Designing a minibinder for isopentenyl-diphosphate delta-isomerase

The target is isopentenyl-diphosphate delta-isomerase from Lacticaseibacillus casei. Its site is a largely helical surface with adjoining loops, mixing hydrophobic, polar and charged residues.

Target sequence: MTQSQQSHRKDEHVFLAEKYFQSVAHAGFDQVRLLHRALPETTMAAVDLKPDLPFNWQWPIYINAMTGGSPQTGKLNAQLGQLAQALGVAIASGSQSVALRDPQLVPTFATLRDHDPNGFILANVGAGHHATAAEAAVAMLKANALEIHLNAAQEVIMPEGDRDFMWQANIKSIIATSQVPIVVKEVGNGFIREDLQSLQQLGVQFVDVGGRGGTNFATIENARRSGHDFAYLQDWGQTTVESLLEARGLGLAMLATGGVRSPLDVVKALRLGAHAVGMSGLVLHHLIQTGYEATLAYFQNFLHQLRQLYALLGVTNWQELQEAPIVLSADLEHYRQARGLPGI

Starting binder, 94 residues: SSEEERELEEFQEKLEEYVDKIAQEKGIDFDQLLEFMLVTIYFIMKKKGGLTPAEALELLIKYFDNNPEGIDKLKSYIENRKPAKDFADIVLNS

In silico complex, binder last:
């Protein structure tokens, strides 16, 4: 299959995401300390890692892919689908918008389901789309849920980007007609509490905070440009940890993607109220650098390390984890107080 | 290829011109109609198989040419939020 210009942009996004990958992310997890239990009083066998979500997930992590829309990124989706099946984790597609404009790109997304026939797969469209696009995205993957992504900072930077951010009516329409659960997600700039409350009023029950510290689409889009004239947005938004603090206590089921680099980062996000944790750049990095088999082995061990951490903290499930002793840095506690956010 | 890129552009231009005509004639929002037509084309291609996007569009245009009430039915589907997959069935069974 010969690549189109749209396929070249998808290839550039993946290349630049890997180019700018950092093994130490600035997502705020270094500002959070889980306190050691010298007397854990539990066993490894007693640990139940199932997340507190109505999706019947086996594990509290899922893959957030950014791939599809070219032959090359379609091959990555095939491997990611295979990985999700082998690990027993859920996987979310990258934006399927390009396949709506070019139906010949549908197989580059649909391959996720081909390689994960029984898994939990989330479809994905931008908030600029109507309910009909959501219908196609779900059908394309035989999806179990739909992500609606909010990407205003990315769209502003893209020369071809949308300039109309009147999204609430579209989200409401998609919710009203959807046959699957809806997850509203940010893509790297996070949330403030006011926007989360607006989403809640629209009927949104599930949010992925998509915080700063992970994949930086402002950096990626700016690097596609010769002038680097949008560097001023590289630090824009709230970190994943700040965004979790913003979301606490609202009654939303939270997912947390953005700069997660270790099992310890996962447990910190879960302790801050995330019901599950998404990984994008870390999965992509290992897949590209070490290949499929090594990536599978790495994440099998990663899941085992989550069990170890629960046991070390003396907790056996997500509900008990919410009461684990925790200390926030002075700067993060200041953020919490300045925003008037609930206690930990 | 360059030829596949030209074919995609030609398909998109033809579709947008056709959508603009219908949107003006029936007072339907252009973006909503374009989206519904693209998704209907997706389902036609999925259900029939072996079609290019341009060939699926031709089936849709032929349906409208042969069925005078077809555009009003399409408008009703959009207004009542009925599935594009069901409209694709109407086109294929006509």
């Amino acid at each position: 299959m010969t690549q189109s210009q749209q396929s070249h942009r998808k290839d550039e996004h993946v290349f630049l995401a890997e180019k700018y990958f950092q093994s130490v992310a600035h997502a705020g997890f270094d500002q959070v300390r889980l306190l050691h239990r010298a007397l854990p009083e539990t066993t490894m066998a007693a640990v139940d890692l199932k997340p507190d979500l109505p999706f019947n997930w086996q594990w509290p992590i899922y893959i957030n892919a950014m791939t599809g829309g070219s032959p090359q990124t379609g091959k990555l989706n095939a491997q990611l689908g295979q990985l999700a099946q082998a690990l027993g984790v859920a996987i979310a597609s990258g934006s399927q918008s390009v396949a709506l404009r070019d139906p010949q790109l549908v197989p580059t997304f649909a391959t996720l389901r081909d390689h994960d026939p029984n898994g939990f797969i989330l479809a994905n469209v931008g908030a600029g789309h109507h309910a009909t696009a959501a219908e196609a995205a779900v059908a394309m993957l035989k999806a179990n849920a739909l992500e609606i992504h909010l990407n205003a900072a990315q769209e502003v930077i893209m020369p071809e980007g949308d300039r109309d951010f009147m999204w609430q009516a579209n989200i409401k329409s998609i919710i009203a007609t959807s046959q699957v659960p809806i997850v509203v997600k940010e893509v790297g700039n996070g949330f403030i509490r006011e926007d989360l409350q607006s989403l809640q009023q629209l009927g949104v029950q599930f949010v992925d905070v998509g915080g700063r510290g992970g994949t930086n689409f402002a950096t990626i889009e700016n690097a596609r440009r010769s002038g680097h004239d949008f560097a001023y947005l590289q630090d824009w938004g709230q970190t994943t940890v700040e965004s979790l603090l913003e979301a606490r206590g609202l009654g939303l089921a939270m997912l947390a993607t953005g700069g997660v680099r270790s099992p310890l980062d996962v447990v910190k996000a879960l302790r801050l109220g995330a019901h599950a944790v998404g990984m994008s750049g870390l999965v992509l990095h290992h897949l590209i650098q070490t290949g499929y088999e090594a990536t599978l082995a790495y994440f099998q061990n990663f899941l085992h390390q989550l069990r170890q951490l629960y046991a070390l903290l003396g907790v056996t499930n997500w509900q008990e984890l919410q009461e684990a002793p925790i200390v926030l840095s002075a700067d993060l506690e200041h953020y919490r107080q300045a925003r008037g956010l609930p206690g930990i | 290829s360059s030829e596949e890129e030209r074919e995609l552009e030609e398909f998109q231009e033809k579709l947008e011109e056709y959508v603009d005509k219908i949107a003006q004639e029936k007072g339907i929002d252009f973006d909503q109609l374009l989206e519904f037509m693209l998704v209907t084309i997706y389902f036609i291609m999925k259900k029939k198989g072996g079609l290019t996007p341009a060939e699926a569009l031709e089936l849709l245009i032929k349906y409208f040419d042969n069925n005078p009430e077809g555009i009003d039915k399409l408008k009703s589907y959009i207004e009542n939020r009925k599935p594009a997959k069901d409209f694709a069935d109407i086109v294929l069974n006509s």

All structures and binding effects here are computed, not measured. Each design is made from, and compared with, the best so far, called the reference.

Problem: Rate Y42F as a modification to the binder.

Solution: Very harmful to predicted binding. In the binder's second helix, Y42 rests against target V106 and M140, whereas the F42 design cannot be placed reliably. Only a hydroxyl is removed, and these contacts do not explain the loss.

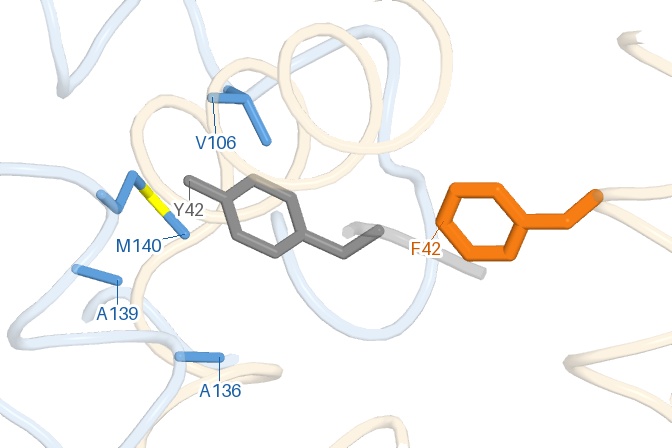
Y42F overlaid on the earlier pose, with the old side chain gray, the new one orange, and target V106, A136, A139 and M140 blue. Each close-up shows one of several predicted models, with close polar atoms joined by dashes; only those that persist from model to model count as bonds in the text.

Problem: Should I prioritize K85S when choosing which binders to make?

Solution: Yes, predicted binding rises, and this design becomes the reference. In the binder's fifth helix, both K85 and S85 hydrogen-bond through their backbone to target E135. That bond needs no long side chain, but it does not explain the gain.

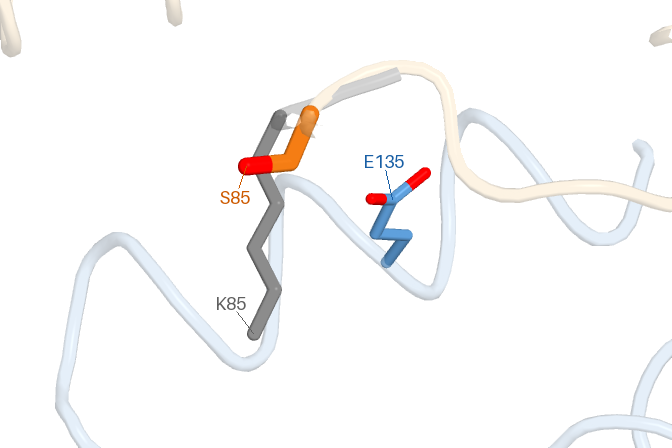
K85S beside target E135.

Problem: Is the L8F design predicted to improve on the reference?

Solution: No, it is a step backward. L8, in the binder's first helix, lies against target Q3 and D102. Phenylalanine keeps both and adds target T2, but an aromatic ring may suit this polar patch poorly.

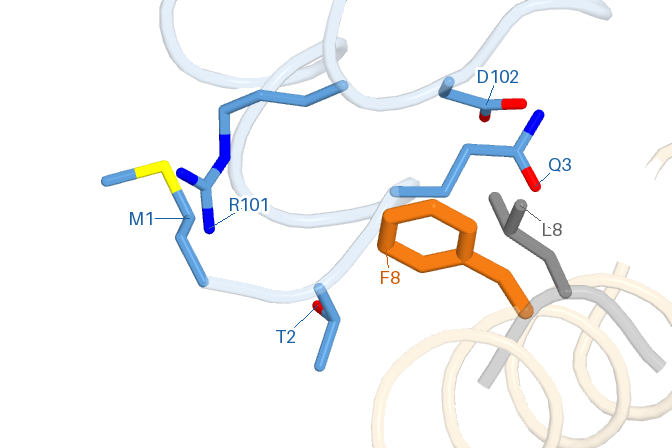
L8F with target T2, Q3, R101 and D102.

Problem: Rank Y42F, now alongside S85, against the reference: which is expected to bind more strongly?

Solution: The reference, by a wide predicted margin. Binder Y42 contacts target V106, A136 and M140, while phenylalanine again leaves the binding arrangement uncertain. Serine at binder position 85 does not rescue this replacement.

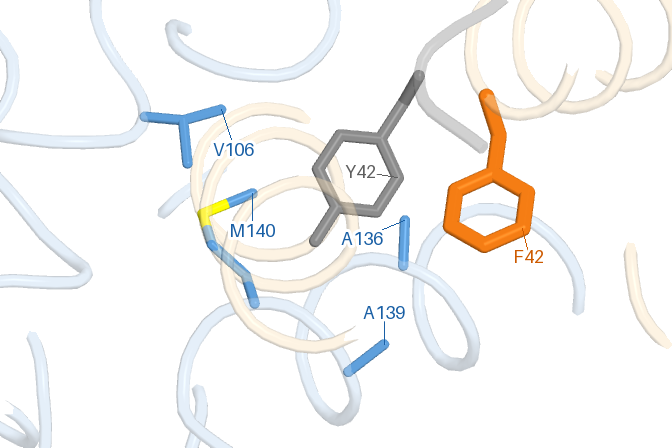
Y42F overlaid on the earlier pose, near target V106, A136, A139 and M140.

Problem: Rate K46M as a modification to the binder.

Solution: Very harmful, the prediction suggests. K46, in the binder's second helix, only grazes target A139, yet with methionine no dependable complex emerges. The replacement removes a positive charge, but so slight a contact cannot explain the result.

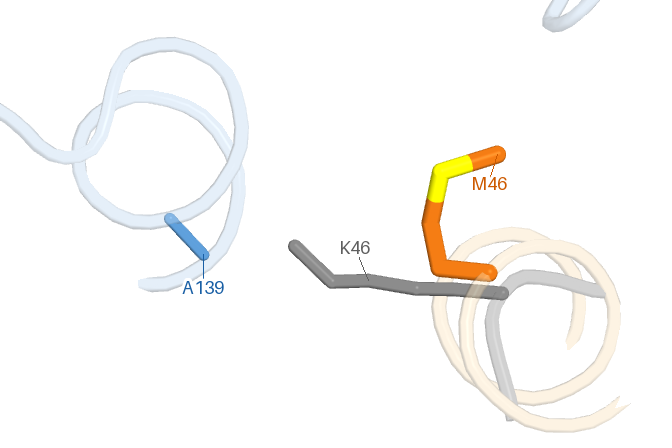
K46M beside target A139.

Problem: Should I prioritize L38R?

Solution: Yes, predicted binding rises sharply, and R38 joins S85 in the reference. L38, in the binder's second helix, lies against target R101. Arginine keeps that contact while bringing two positive charges close, which is normally unfavorable. The contacts therefore leave this large gain unexplained.

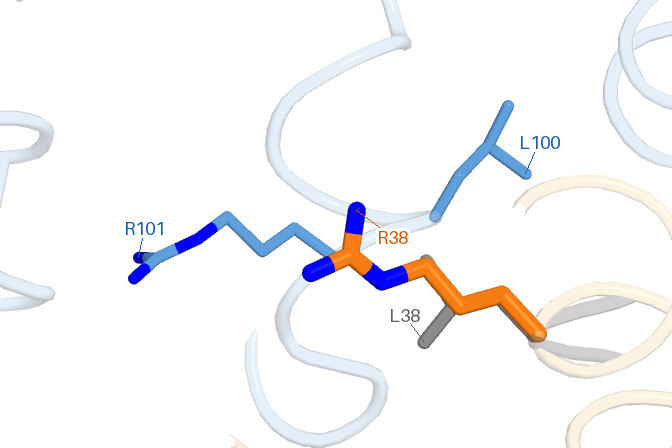
L38R with target L100 and R101.

Problem: Is the E35D design predicted to improve on the reference?

Solution: No, it is a large step backward. E35, in the binder's second helix, hydrogen-bonds to target H129 and to the backbone of H130 and A133, also nestling against the latter two. The D35 design has no trustworthy placement. Aspartate keeps the charge but is one methylene shorter, so it probably cannot reach the same partners.

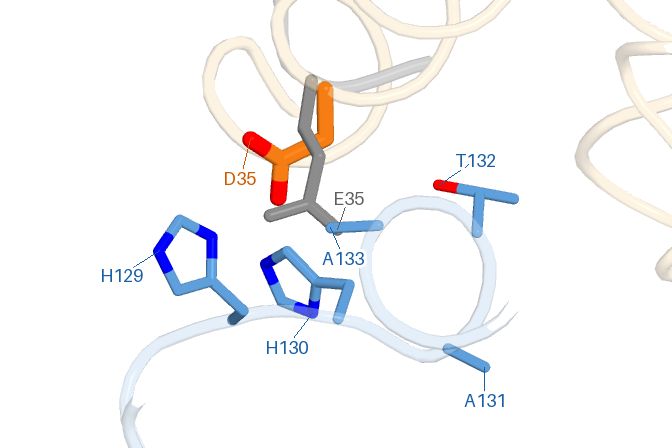
E35D with target H129, H130, T132 and A133.

Problem: Rank E5D against the reference: which is expected to bind more strongly?

Solution: Neither; they look equivalent in prediction, and E5 stays. In the binder's first helix, E5 both touches and hydrogen-bonds to target S4. Aspartate loses the packing but keeps the bond, suggesting that length matters little here.

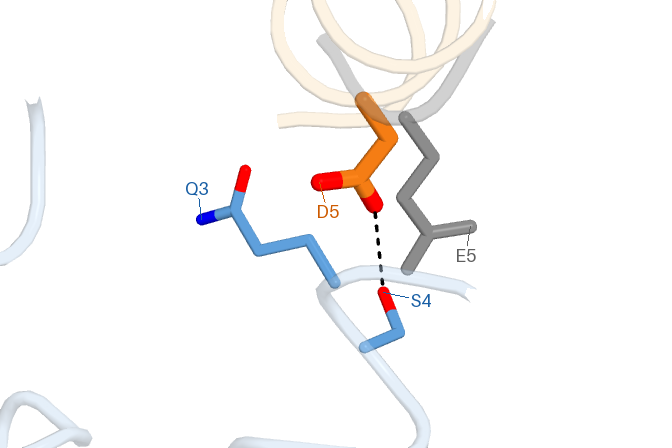
E5D with target Q3 and S4.

Problem: Rate L8Y together with Q32K as a modification to the binder.

Solution: Very harmful to predicted binding. In the reference, binder L8 meets target Q3 and D102, and Q32, in the binder's second helix, meets target H130. The new design cannot be positioned with confidence. Another ring at position 8 may fit poorly, or lysine may be unwelcome beside the histidine, but their effects cannot be separated.

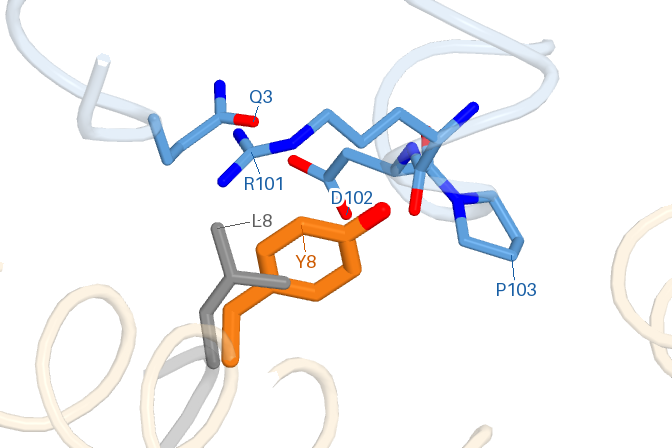
L8Y overlaid on the earlier pose, near target Q3, R101, D102 and P103.

Problem: Should I prioritize R81F?

Solution: No, deprioritize it; predicted binding falls. From a binder loop, arginine and phenylalanine both lean on target S173 and T177. Since the partners are unchanged, the cause is unclear, though a rigid ring may adapt less well to these small polar residues.

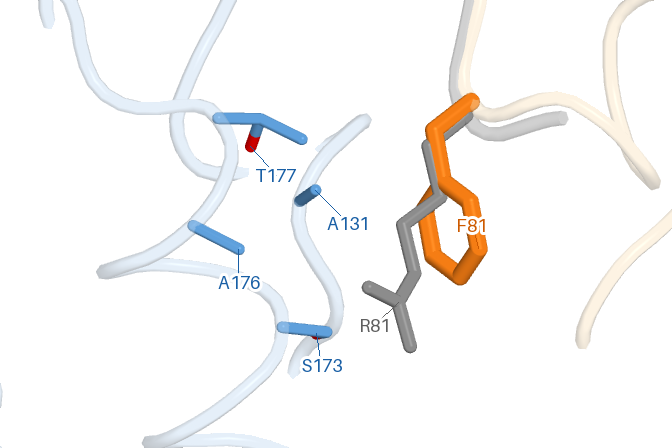
R81F with target A131, S173, A176 and T177.

Problem: Is the F36Q design predicted to improve on the reference?

Solution: No, it falls far behind. F36, in the binder's second helix, sits against target T132, and glutamine leaves no reliable arrangement of the complex. A polar amide may be a poor substitute for the broad nonpolar face that phenylalanine offers the threonine.

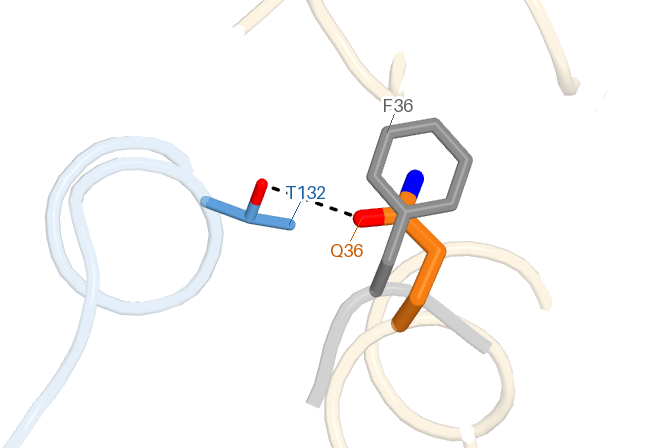
F36Q beside target T132.

Problem: Rank Y42F together with R81M against the reference: which is expected to bind more strongly?

Solution: The new design appears stronger in prediction, and both replacements enter the reference. Binder F42 keeps tyrosine's contacts with hydrophobic target V106, A136 and M140, and binder M81 keeps arginine's with target S173 and T177. Elsewhere, binder P53 gains contact with target Q104, while binder K46 loses a hydrogen bond to the backbone of target A139.

Flexible methionine may fit where a ring does not, but neither replacement can take the credit. R81M is never tried alone, and both unfavorable designs with Y42F alone precede L38R, so the surrounding sequence seems to matter.

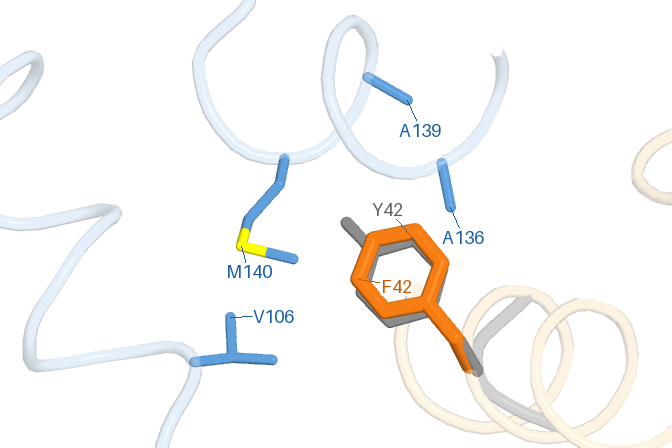
Y42F with target V106, A136, A139 and M140.

Problem: Rate L8M as a modification to the binder.

Solution: Most likely neutral for predicted binding, so L8 stays. Leucine touches target Q3 and D102, whereas methionine touches D102, P103 and Q104. This position seems to tolerate a nonaromatic chain of similar size, even with different partners.

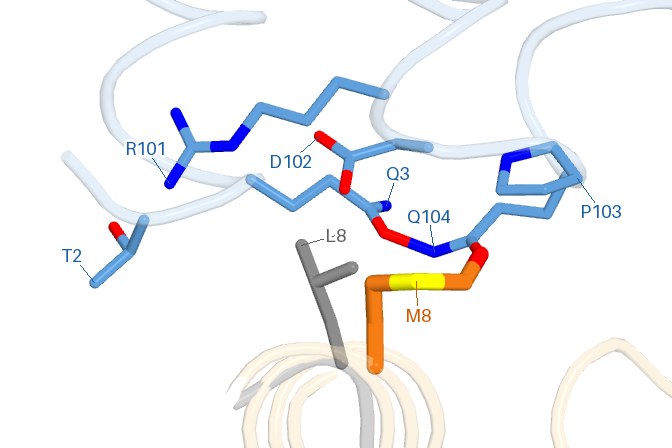
L8M with target Q3, D102, P103 and Q104.

Problem: Should I prioritize F42Y together with F43W?

Solution: No, predicted binding falls steeply, and the reference stands. Binder Y42 retains target V106, A136 and M140. Next along the helix, F43 contacts target E135, A136 and A139, but tryptophan keeps only A139. Binder A84 and S85 also lose their backbone hydrogen bonds to target E135, and binder M81 loses target S173. The bulkier ring may push this region away, although neither replacement is isolated.

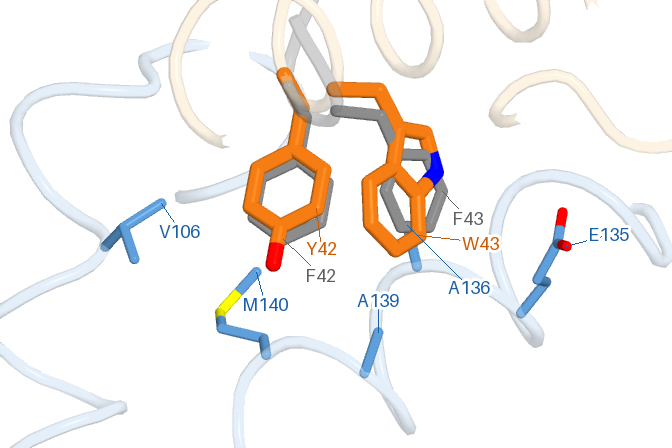
F42Y and F43W with target V106, E135, A136, A139 and M140.

The best design carries L38R, Y42F, R81M and K85S. It is predicted to bind far better than the start, with a confidently modelled interface.

Final sequence: SSEEERELEEFQEKLEEYVDKIAQEKGIDFDQLLEFMRVTIFFIMKKKGGLTPAEALELLIKYFDNNPEGIDKLKSYIENMKPASDFADIVLNS

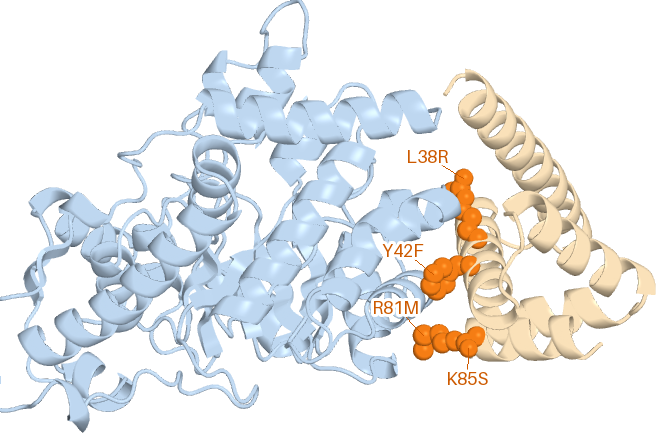
The final complex, with the target pale blue, the binder pale orange, and side chains that differ from the start as orange spheres.

Against this target, the predictions favor an interface built around the binder's second helix. It offers a glutamate at 35 to target H129, H130 and A133, a phenylalanine at 36 to T132 and, despite the like charge, an arginine at 38 to R101. Hydrophobic binder V39, F42 and F43 cover the patch around target A136. Phenylalanine at 42 is favored only in a design that also has R38 and M81.

Around this core, the predictions favor leucine or methionine at binder position 8, either acidic residue at 5, methionine at 81 when paired with F42, and serine at 85, with the backbone at 84 and 85 bonding to target E135. They argue against shortening binder E35, replacing F36 with glutamine or K46 with methionine, placing aromatic rings at 8 or 81 and, less certainly, enlarging F43 to tryptophan.